User: The target is a bacterial HicB family protein: MKKYSINIIYSEEDEGYIATVPEFPGLSAYGETPEEAIEEAQMALKGFIEVFKEDGCKIPAPQTFESYSGQTRLRLPKNLHAKLSKQAEREGVSLNTYMVQLLSENHIKYQIQPFQGITKEKITK
The starting nanobody, numbered sequentially rather than by an antibody scheme, is: QVQLVESGGGLVQAGGSLRLSCAASGFTFPIFFAAWYRQAPGKEREWVAAIIWSDGITKYADSVKGRFTISRDNAKNTVYLQMNSLKPEDTAVYYCYVFAGREYWGQGTQVTVSA

The two are predicted to dock like this:
């Protein structure tokens, strides 16, 4: 069996846990506990794959460790957390949006100047 | 409460046609995919046809290809099975299956094909 990752999120609206599988955007499995949501997601995957695995059906390959969800966790010093939160509020955006903006701007900055000094070569695109 | 209601079964002569409907109600999650299964007396339940809800891609068991057509009406949350050129071997209880947050099964509708 192919190894698919399962994401679990608590939903306040649904008062329970939602399991999703990145490779299958239409799959949302629900449970009152995380274990139930995972079981439902696994049943959906198993049923779907058993029916559609043949004849060139669109069964996506599992994401590898080289595939990224776009989600990660950060632990921030309290002072930094407060400063970023206040600035996001001033700009009328979420803390997450503000941090993504900062990361994007600084990431681009380092991409433009990765070999300052001896070698002035662009990174091969 | 989530409900799957099958209809359209009955008695038909060989070579005839039937259209099964499965109306789904009470779902709070989008339908991922739907399928029809059948179980003849003394046999195990077997998969017949399936449809991916989002794009309508279909799949059929070899025994029914070219004779059966699965379809869905997104607005009515209803899945259909058009059964043409029916054979006595198609006699079975037909069950609707839907995955929407969880898996759901209908109660079944009897299809009987007389020689």
């Amino acid at each position: 069996m192919k190894k698919y990752s399962i994401n679990i999120i608590y939903s306040e609206e649904d008062e329970g846990y939602i399991a999703t599988v990145p490779e299958f955007p239409g799959l949302s499995a629900y449970g009152e506990t995380p274990e139930e949501a995972i079981e439902e997601a696994q049943m959906a995957l198993k049923g779907f794959i058993e029916v559609f695995k043949e004849d060139g059906c669109k069964i996506p390959a599992p994401q590898t460790f080289e595939s990224y969800s776009g989600q990660t966790r950060l632990r921030l010093p309290k002072n930094l957390h407060a400063k970023l939160s206040k600035q996001a509020e001033r700009e009328g955006v979420s803390l997450n949006t503000y941090m993504v903006q900062l990361l994007s701007e600084n990431h681009i900055k380092y991409q433009i100047q990765p070999f300052q000094g001896i070698t002035k070569e662009k990174i091969t695109k | 409460q989530v409900q799957l209601v099958e209809s359209g079964g009955g008695l038909v002569q060989a070579g005839g046609s039937l259209r099964l409907s499965c109306a789904a109600s009470g779902f709070t999650f989008p339908i991922f995919f739907a399928a029809w299964y059948r179980q003849a007396p003394g046999k195990e339940r077997e998969w017949v046809a399936a449809i991916i809800w989002s794009d309508g891609i279909t799949k059929y068991a070899d025994s029914v290809k070219g004779r059966f057509t699965i379809s869905r009406d997104n607005a009515k949350n209803t899945v259909y099975l058009q059964m043409n050129s029916l054979k006595p071997e198609d006699t079975a209880v037909y069950y609707c299956y839907v995955f929407a947050g969880r898996e759901y099964w209908g109660q079944g509708t009897q299809v009987t094909v007389s020689a």
All structures and binding effects here are computed, not measured.

Explain briefly how Arg102→Thr in the binder changes binding.

Model: It sharply erodes predicted binding. Arg102, in CDR3, lies against target Tyr30 and Glu40, and the mutant has no reliable placement. Threonine probably lacks the reach and positive charge that suit this aromatic and acidic pair.

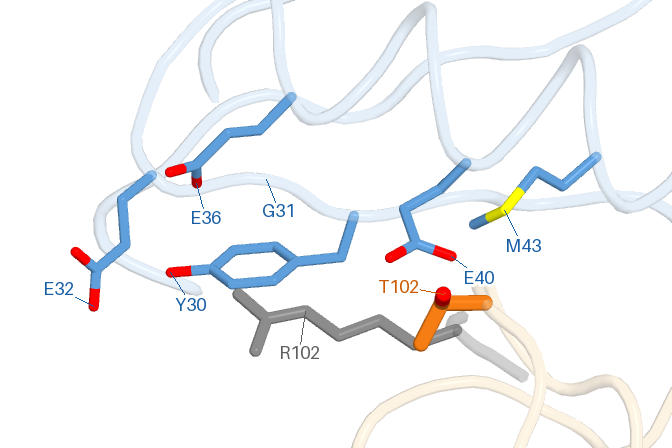
Arg102→Thr overlaid on the earlier pose near target Tyr30 and Glu40, with the old side chain gray, the new orange and target residues blue. Here and below, any dashes link polar atoms that lie close in one sampled model; the discussion ignores those that don't recur across predictions.

User: Is Phe32→Trp/Ser54→Asn worth making?

Model: Probably, yes. A gain is predicted, and this becomes the running best. In CDR1, Trp32 keeps phenylalanine's contacts with target Phe24, Gly26, Leu27 and Phe48 and adds Ala44, while binder Phe33 gains target Val51. CDR2 position 54 makes no lasting contact either way. The larger ring may fill this nonpolar site better, though neither mutation is tried alone.

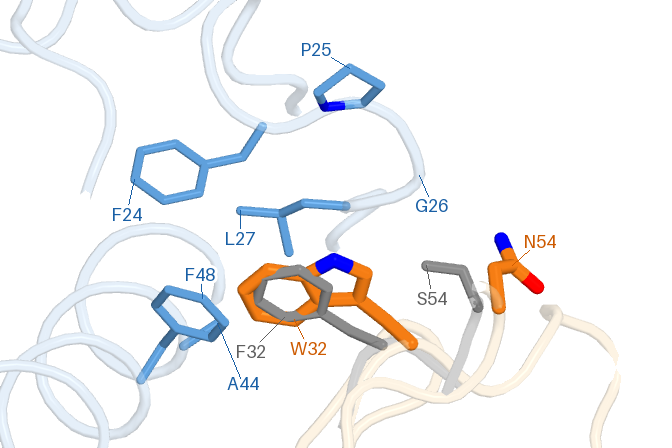
Phe32→Trp/Ser54→Asn, with target Phe24, Leu27, Ala44 and Phe48.

User: Is Gly101→Leu expected to increase affinity?

Model: No, a large decrease is expected. The backbone of Gly101 in CDR3 hydrogen-bonds to the backbone of target Ser28 and Tyr30, along a strand edge. The mutant finds no convincing pose, suggesting that this close approach leaves no room for leucine.

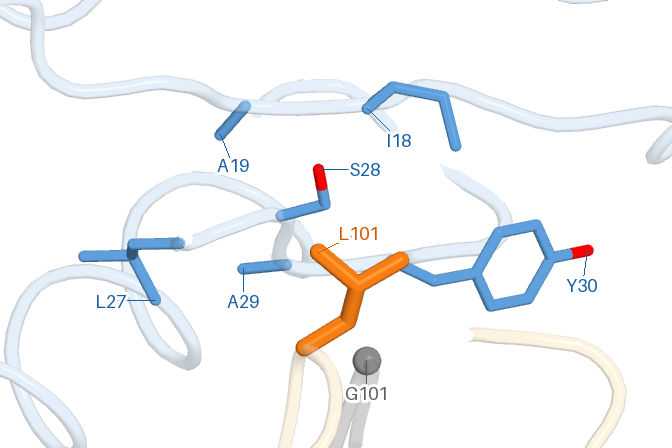
Gly101→Leu overlaid on the earlier pose beside target Ser28, Ala29 and Tyr30.

User: How would binding shift with Phe29→Ser?

Model: It would likely weaken greatly. The CDR1 ring covers target Asp14, Ile18 and Tyr30, and with serine the binder's position becomes uncertain. A small polar group presumably cannot shield the greasy isoleucine and tyrosine surfaces.

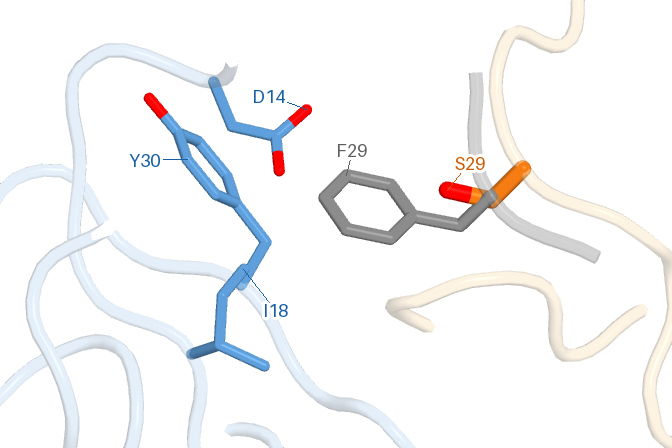
Phe29→Ser overlaid on the earlier pose near target Asp14, Ile18 and Tyr30.

User: How does Ile57→Tyr/Lys59→Tyr compare with the running best?

Model: It falls far short in predicted affinity. In CDR2, Ile57 grazes target Phe52, and Lys59 rests against target Val51 and Phe52. No dependable arrangement emerges with the tyrosines. They may crowd this end of the target helix, but their effects cannot be separated.

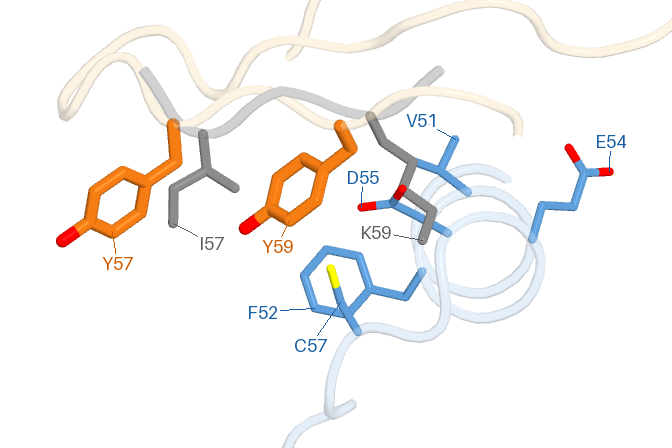
Ile57→Tyr/Lys59→Tyr, with target Val51, Phe52 and Asp55.

User: Does the Arg102→Lys mutant hold the target more tightly?

Model: The prediction says yes, making it the running best. Lysine meets the same target residues, Tyr30 and Glu40, so the contacts do not explain the gain. Unlike threonine, it preserves a long, positively charged side chain, which this position seems to need.

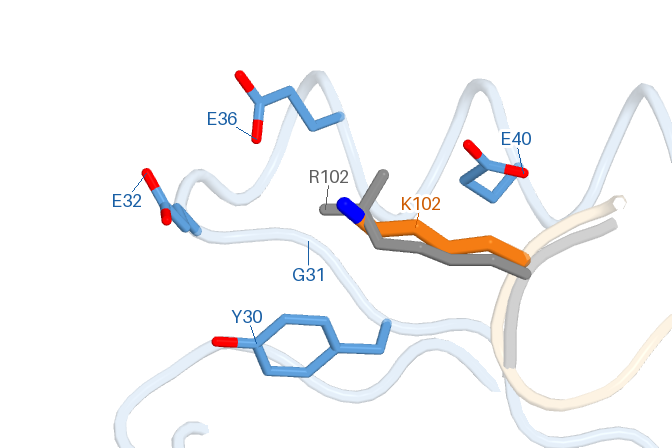
Arg102→Lys beside target Tyr30, Glu36 and Glu40.

User: What does Tyr97→Leu/Gly101→Asp do to binding?

Model: It severely erodes modelled binding, leaving no trustworthy pose. Tyr97 in CDR3 only brushes target Met43, whereas Gly101 pairs with the target backbone. Aspartate may obstruct that pairing, as leucine seems to, though losing the tyrosine could also contribute.

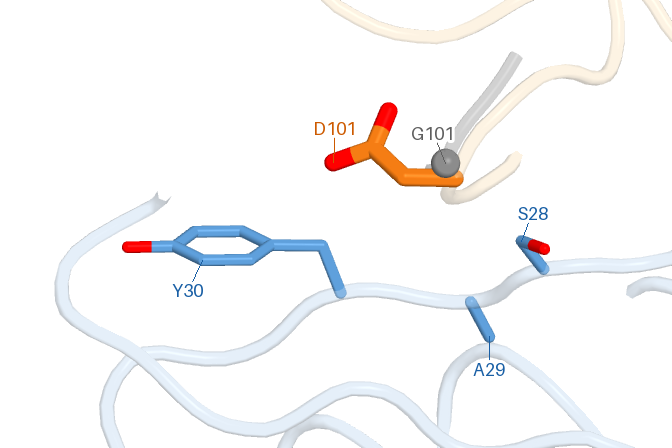
Gly101→Asp overlaid on the earlier pose beside target Ser28, Ala29 and Tyr30.

User: Would Phe99→Trp be worthwhile?

Model: Probably not, as binding is predicted to fall steeply. Phe99 in CDR3 nestles among target Leu27, Ala29, Glu40 and Ala44. Tryptophan gains Met43 and a hydrogen bond to the Ser28 backbone, but leaves Leu27 and Ala29. Binder Phe33 and Ala50 also lose target Val51, and binder Lys102 loses target Glu40. The ring seems too large, unsettling the wider interface.

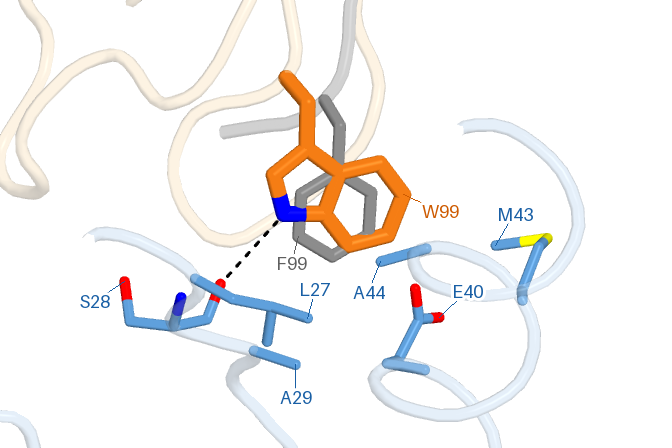
Phe99→Trp among target Leu27, Ser28, Ala29, Glu40, Met43 and Ala44.

User: Should Trp32→Phe/Phe99→Leu raise affinity?

Model: No, a large drop is expected. Both original rings touch target Leu27 and Ala44, and the mutant does not dock convincingly. Shrinking both may leave this shared patch underfilled. The starting design docks with Phe32, which casts suspicion on Leu99 without isolating it.

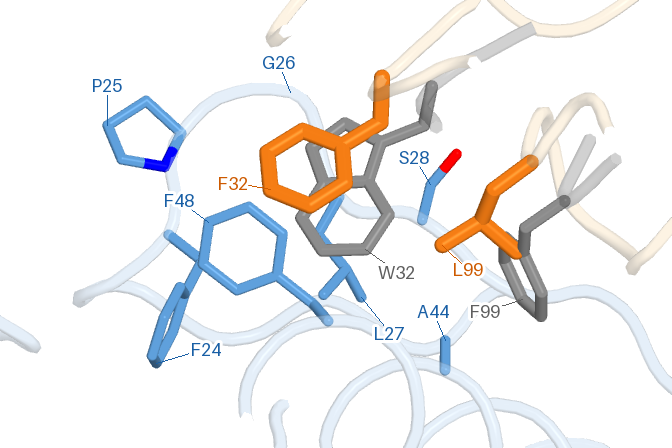
Trp32→Phe/Phe99→Leu, with target Phe24, Leu27, Ala44 and Phe48.

User: How would binding respond to Gly101→Val?

Model: It would likely weaken drastically. Glycine's backbone bonds to target Ser28 and Tyr30 give way to an unresolved pose. Valine is smaller than leucine, yet apparently still too bulky here.

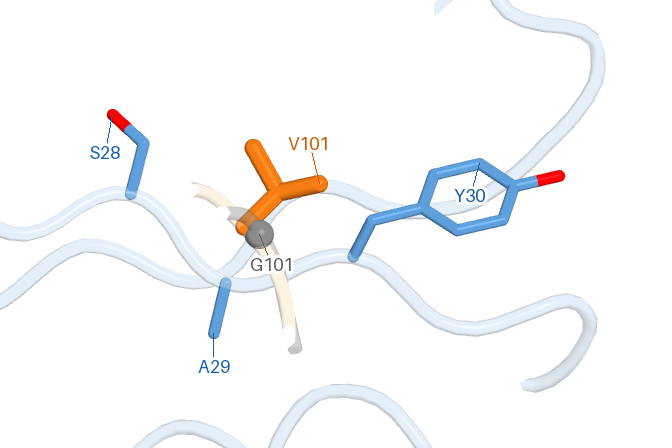
Gly101→Val beside target Ser28, Ala29 and Tyr30.

User: How does Glu103→Arg measure up to the running best?

Model: It comes out ahead in predicted affinity and takes over as the running best. This CDR3 position keeps its backbone hydrogen bond to target Glu40 and its contact with Met43, and now adds a salt bridge to Glu40. Complementing the acidic helix probably accounts for the gain.

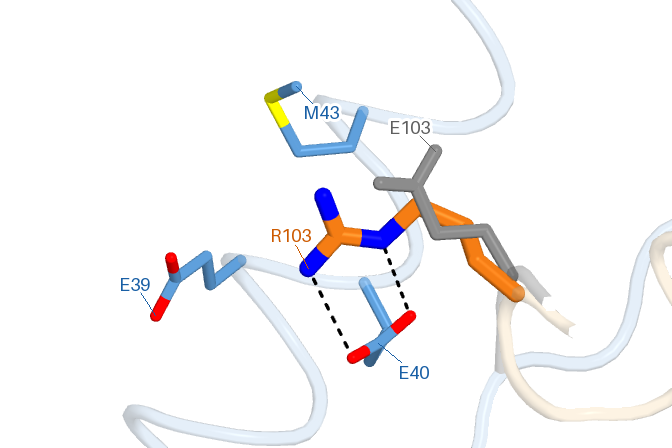
Glu103→Arg near target Glu39, Glu40 and Met43.

User: Does Lys59→Leu/Gly101→Ile tighten the grip?

Model: Seemingly not, as the modelled grip loosens greatly and no clear pose remains. Lys59 lies along target Val51 and Phe52, and Gly101 against the strand edge. Isoleucine probably crowds that edge, as valine seems to, so little can be concluded about Leu59.

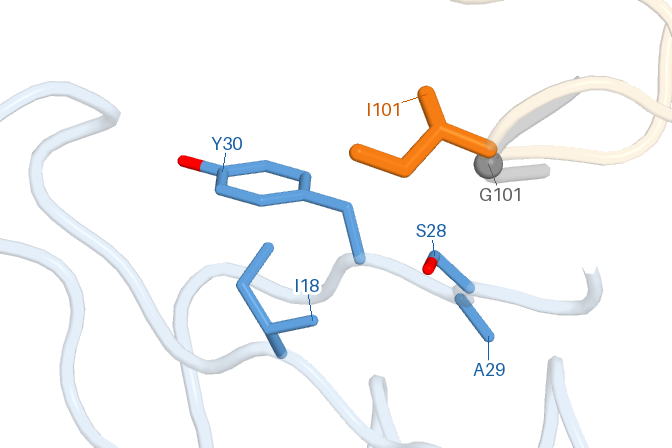
Gly101→Ile near target Ser28, Ala29 and Tyr30.

User: In brief, how does Phe29→His/Trp32→Ala affect binding?

Model: It badly erodes predicted binding. His29 keeps target Tyr30 but loses Asp14 and Ile18, while Ala32 keeps Phe48 but loses Gly26, Leu27 and Ala44. Binder Phe33 also leaves target Val51 and Phe52, and binder Ala50 leaves Val51. Reduced nonpolar coverage is the likely cause, with each mutation's share unknown.

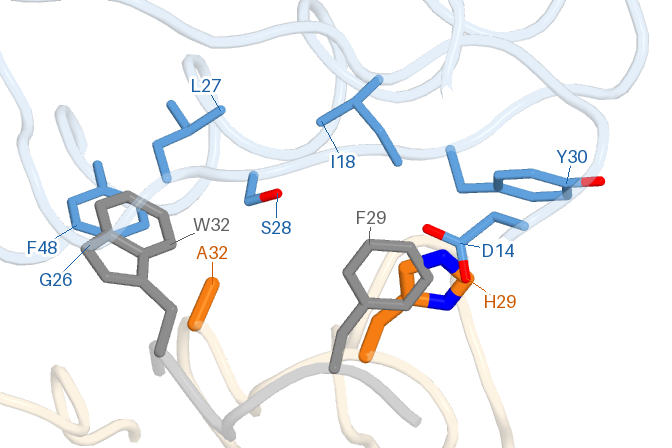
Phe29→His/Trp32→Ala, with target Asp14, Ile18, Leu27, Tyr30 and Phe48.

User: Is Phe33→Tyr worth it?

Model: Not for binding, as little change is expected, so the running best keeps Phe33. The CDR1 ring still meets target Phe48 and Phe52, although both it and binder Ala50 lose target Val51. The hydroxyl seems tolerated but finds no new partner.

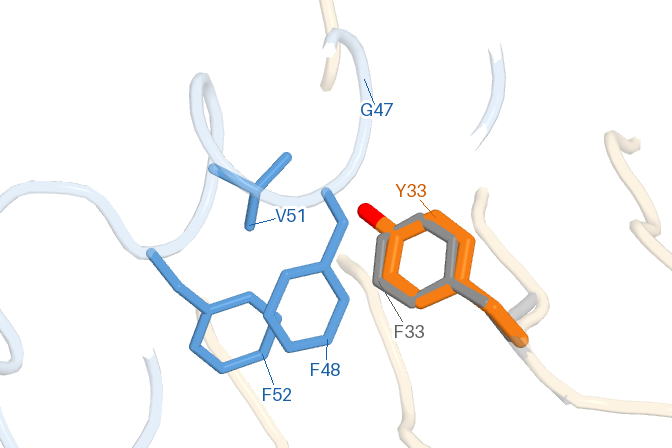
Phe33→Tyr beside target Phe48, Val51 and Phe52.

User: Is higher affinity expected from Phe99→Leu/Gly101→Pro?

Model: No, much lower affinity is expected, with no credible docking. Leucine removes the ring lodged between target Ala29 and Ala44. Proline lacks the backbone NH that could help pair with target Ser28 and Tyr30. Either could be responsible.

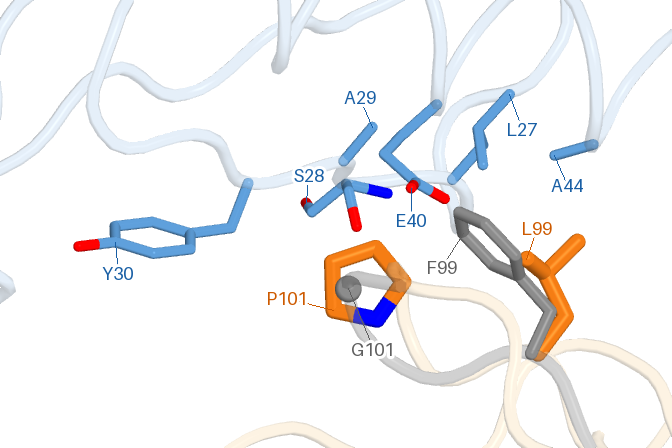
Phe99→Leu/Gly101→Pro overlaid on the earlier pose near target Ser28, Ala29, Tyr30 and Ala44.

User: How would binding change if the binder took on Arg103→Asp?

Model: It would likely weaken a great deal. The salt bridge and backbone hydrogen bond to target Glu40 disappear, along with the Met43 contact, and aspartate puts a like charge beside Glu40. A new hydrogen bond from binder Lys59 to the target Val51 backbone does not compensate. The original glutamate keeps the backbone bond and Met43 contact, so short reach may matter alongside repulsion.

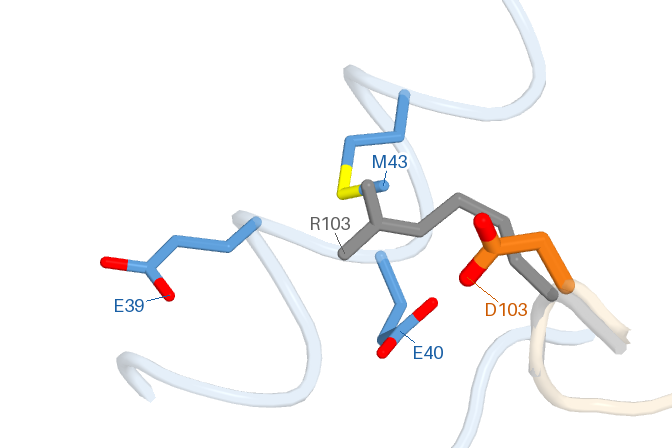
Arg103→Asp near target Glu39, Glu40 and Met43.

User: Which design is best overall?

Model: The one carrying Phe32→Trp/Ser54→Asn/Arg102→Lys/Glu103→Arg. It is predicted to bind far better than the start, though its modelled interface is only moderately certain.

Its sequence is: QVQLVESGGGLVQAGGSLRLSCAASGFTFPIWFAAWYRQAPGKEREWVAAIIWNDGITKYADSVKGRFTISRDNAKNTVYLQMNSLKPEDTAVYYCYVFAGKRYWGQGTQVTVSA

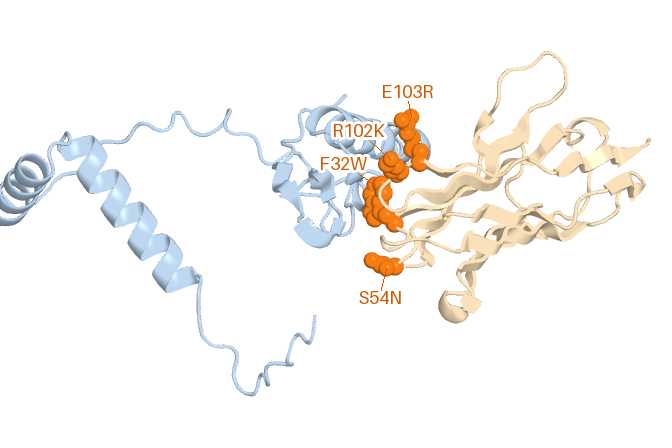
The whole final complex, with the target pale blue, the binder pale orange and side chains that differ from the start as orange spheres.

User: What does this target want from a binder?

Model: The predictions favor aromatic coverage of its nonpolar face. Binder Phe29 covers target Ile18 and Tyr30, Trp32 spans Leu27, Ala44 and Phe48, and Phe99 fits between Ala29 and Ala44. Position 33 accepts phenylalanine or tyrosine against target Phe48 and Phe52, while binder Trp47, Ala50, Ile52 and Lys59 add contacts around target Val51 and Phe52.

They also favor glycine at binder position 101, for backbone pairing with target Ser28 and Tyr30, followed by long, positive side chains facing target Glu40, with lysine best at 102 and arginine at 103.

They argue against replacing Gly101, enlarging Phe99, putting serine at 29, or using threonine at 102 or aspartate at 103. Leucine at 99, histidine at 29, alanine at 32 and tyrosines at 57 and 59 also look unfavorable, though each appears only alongside another mutation.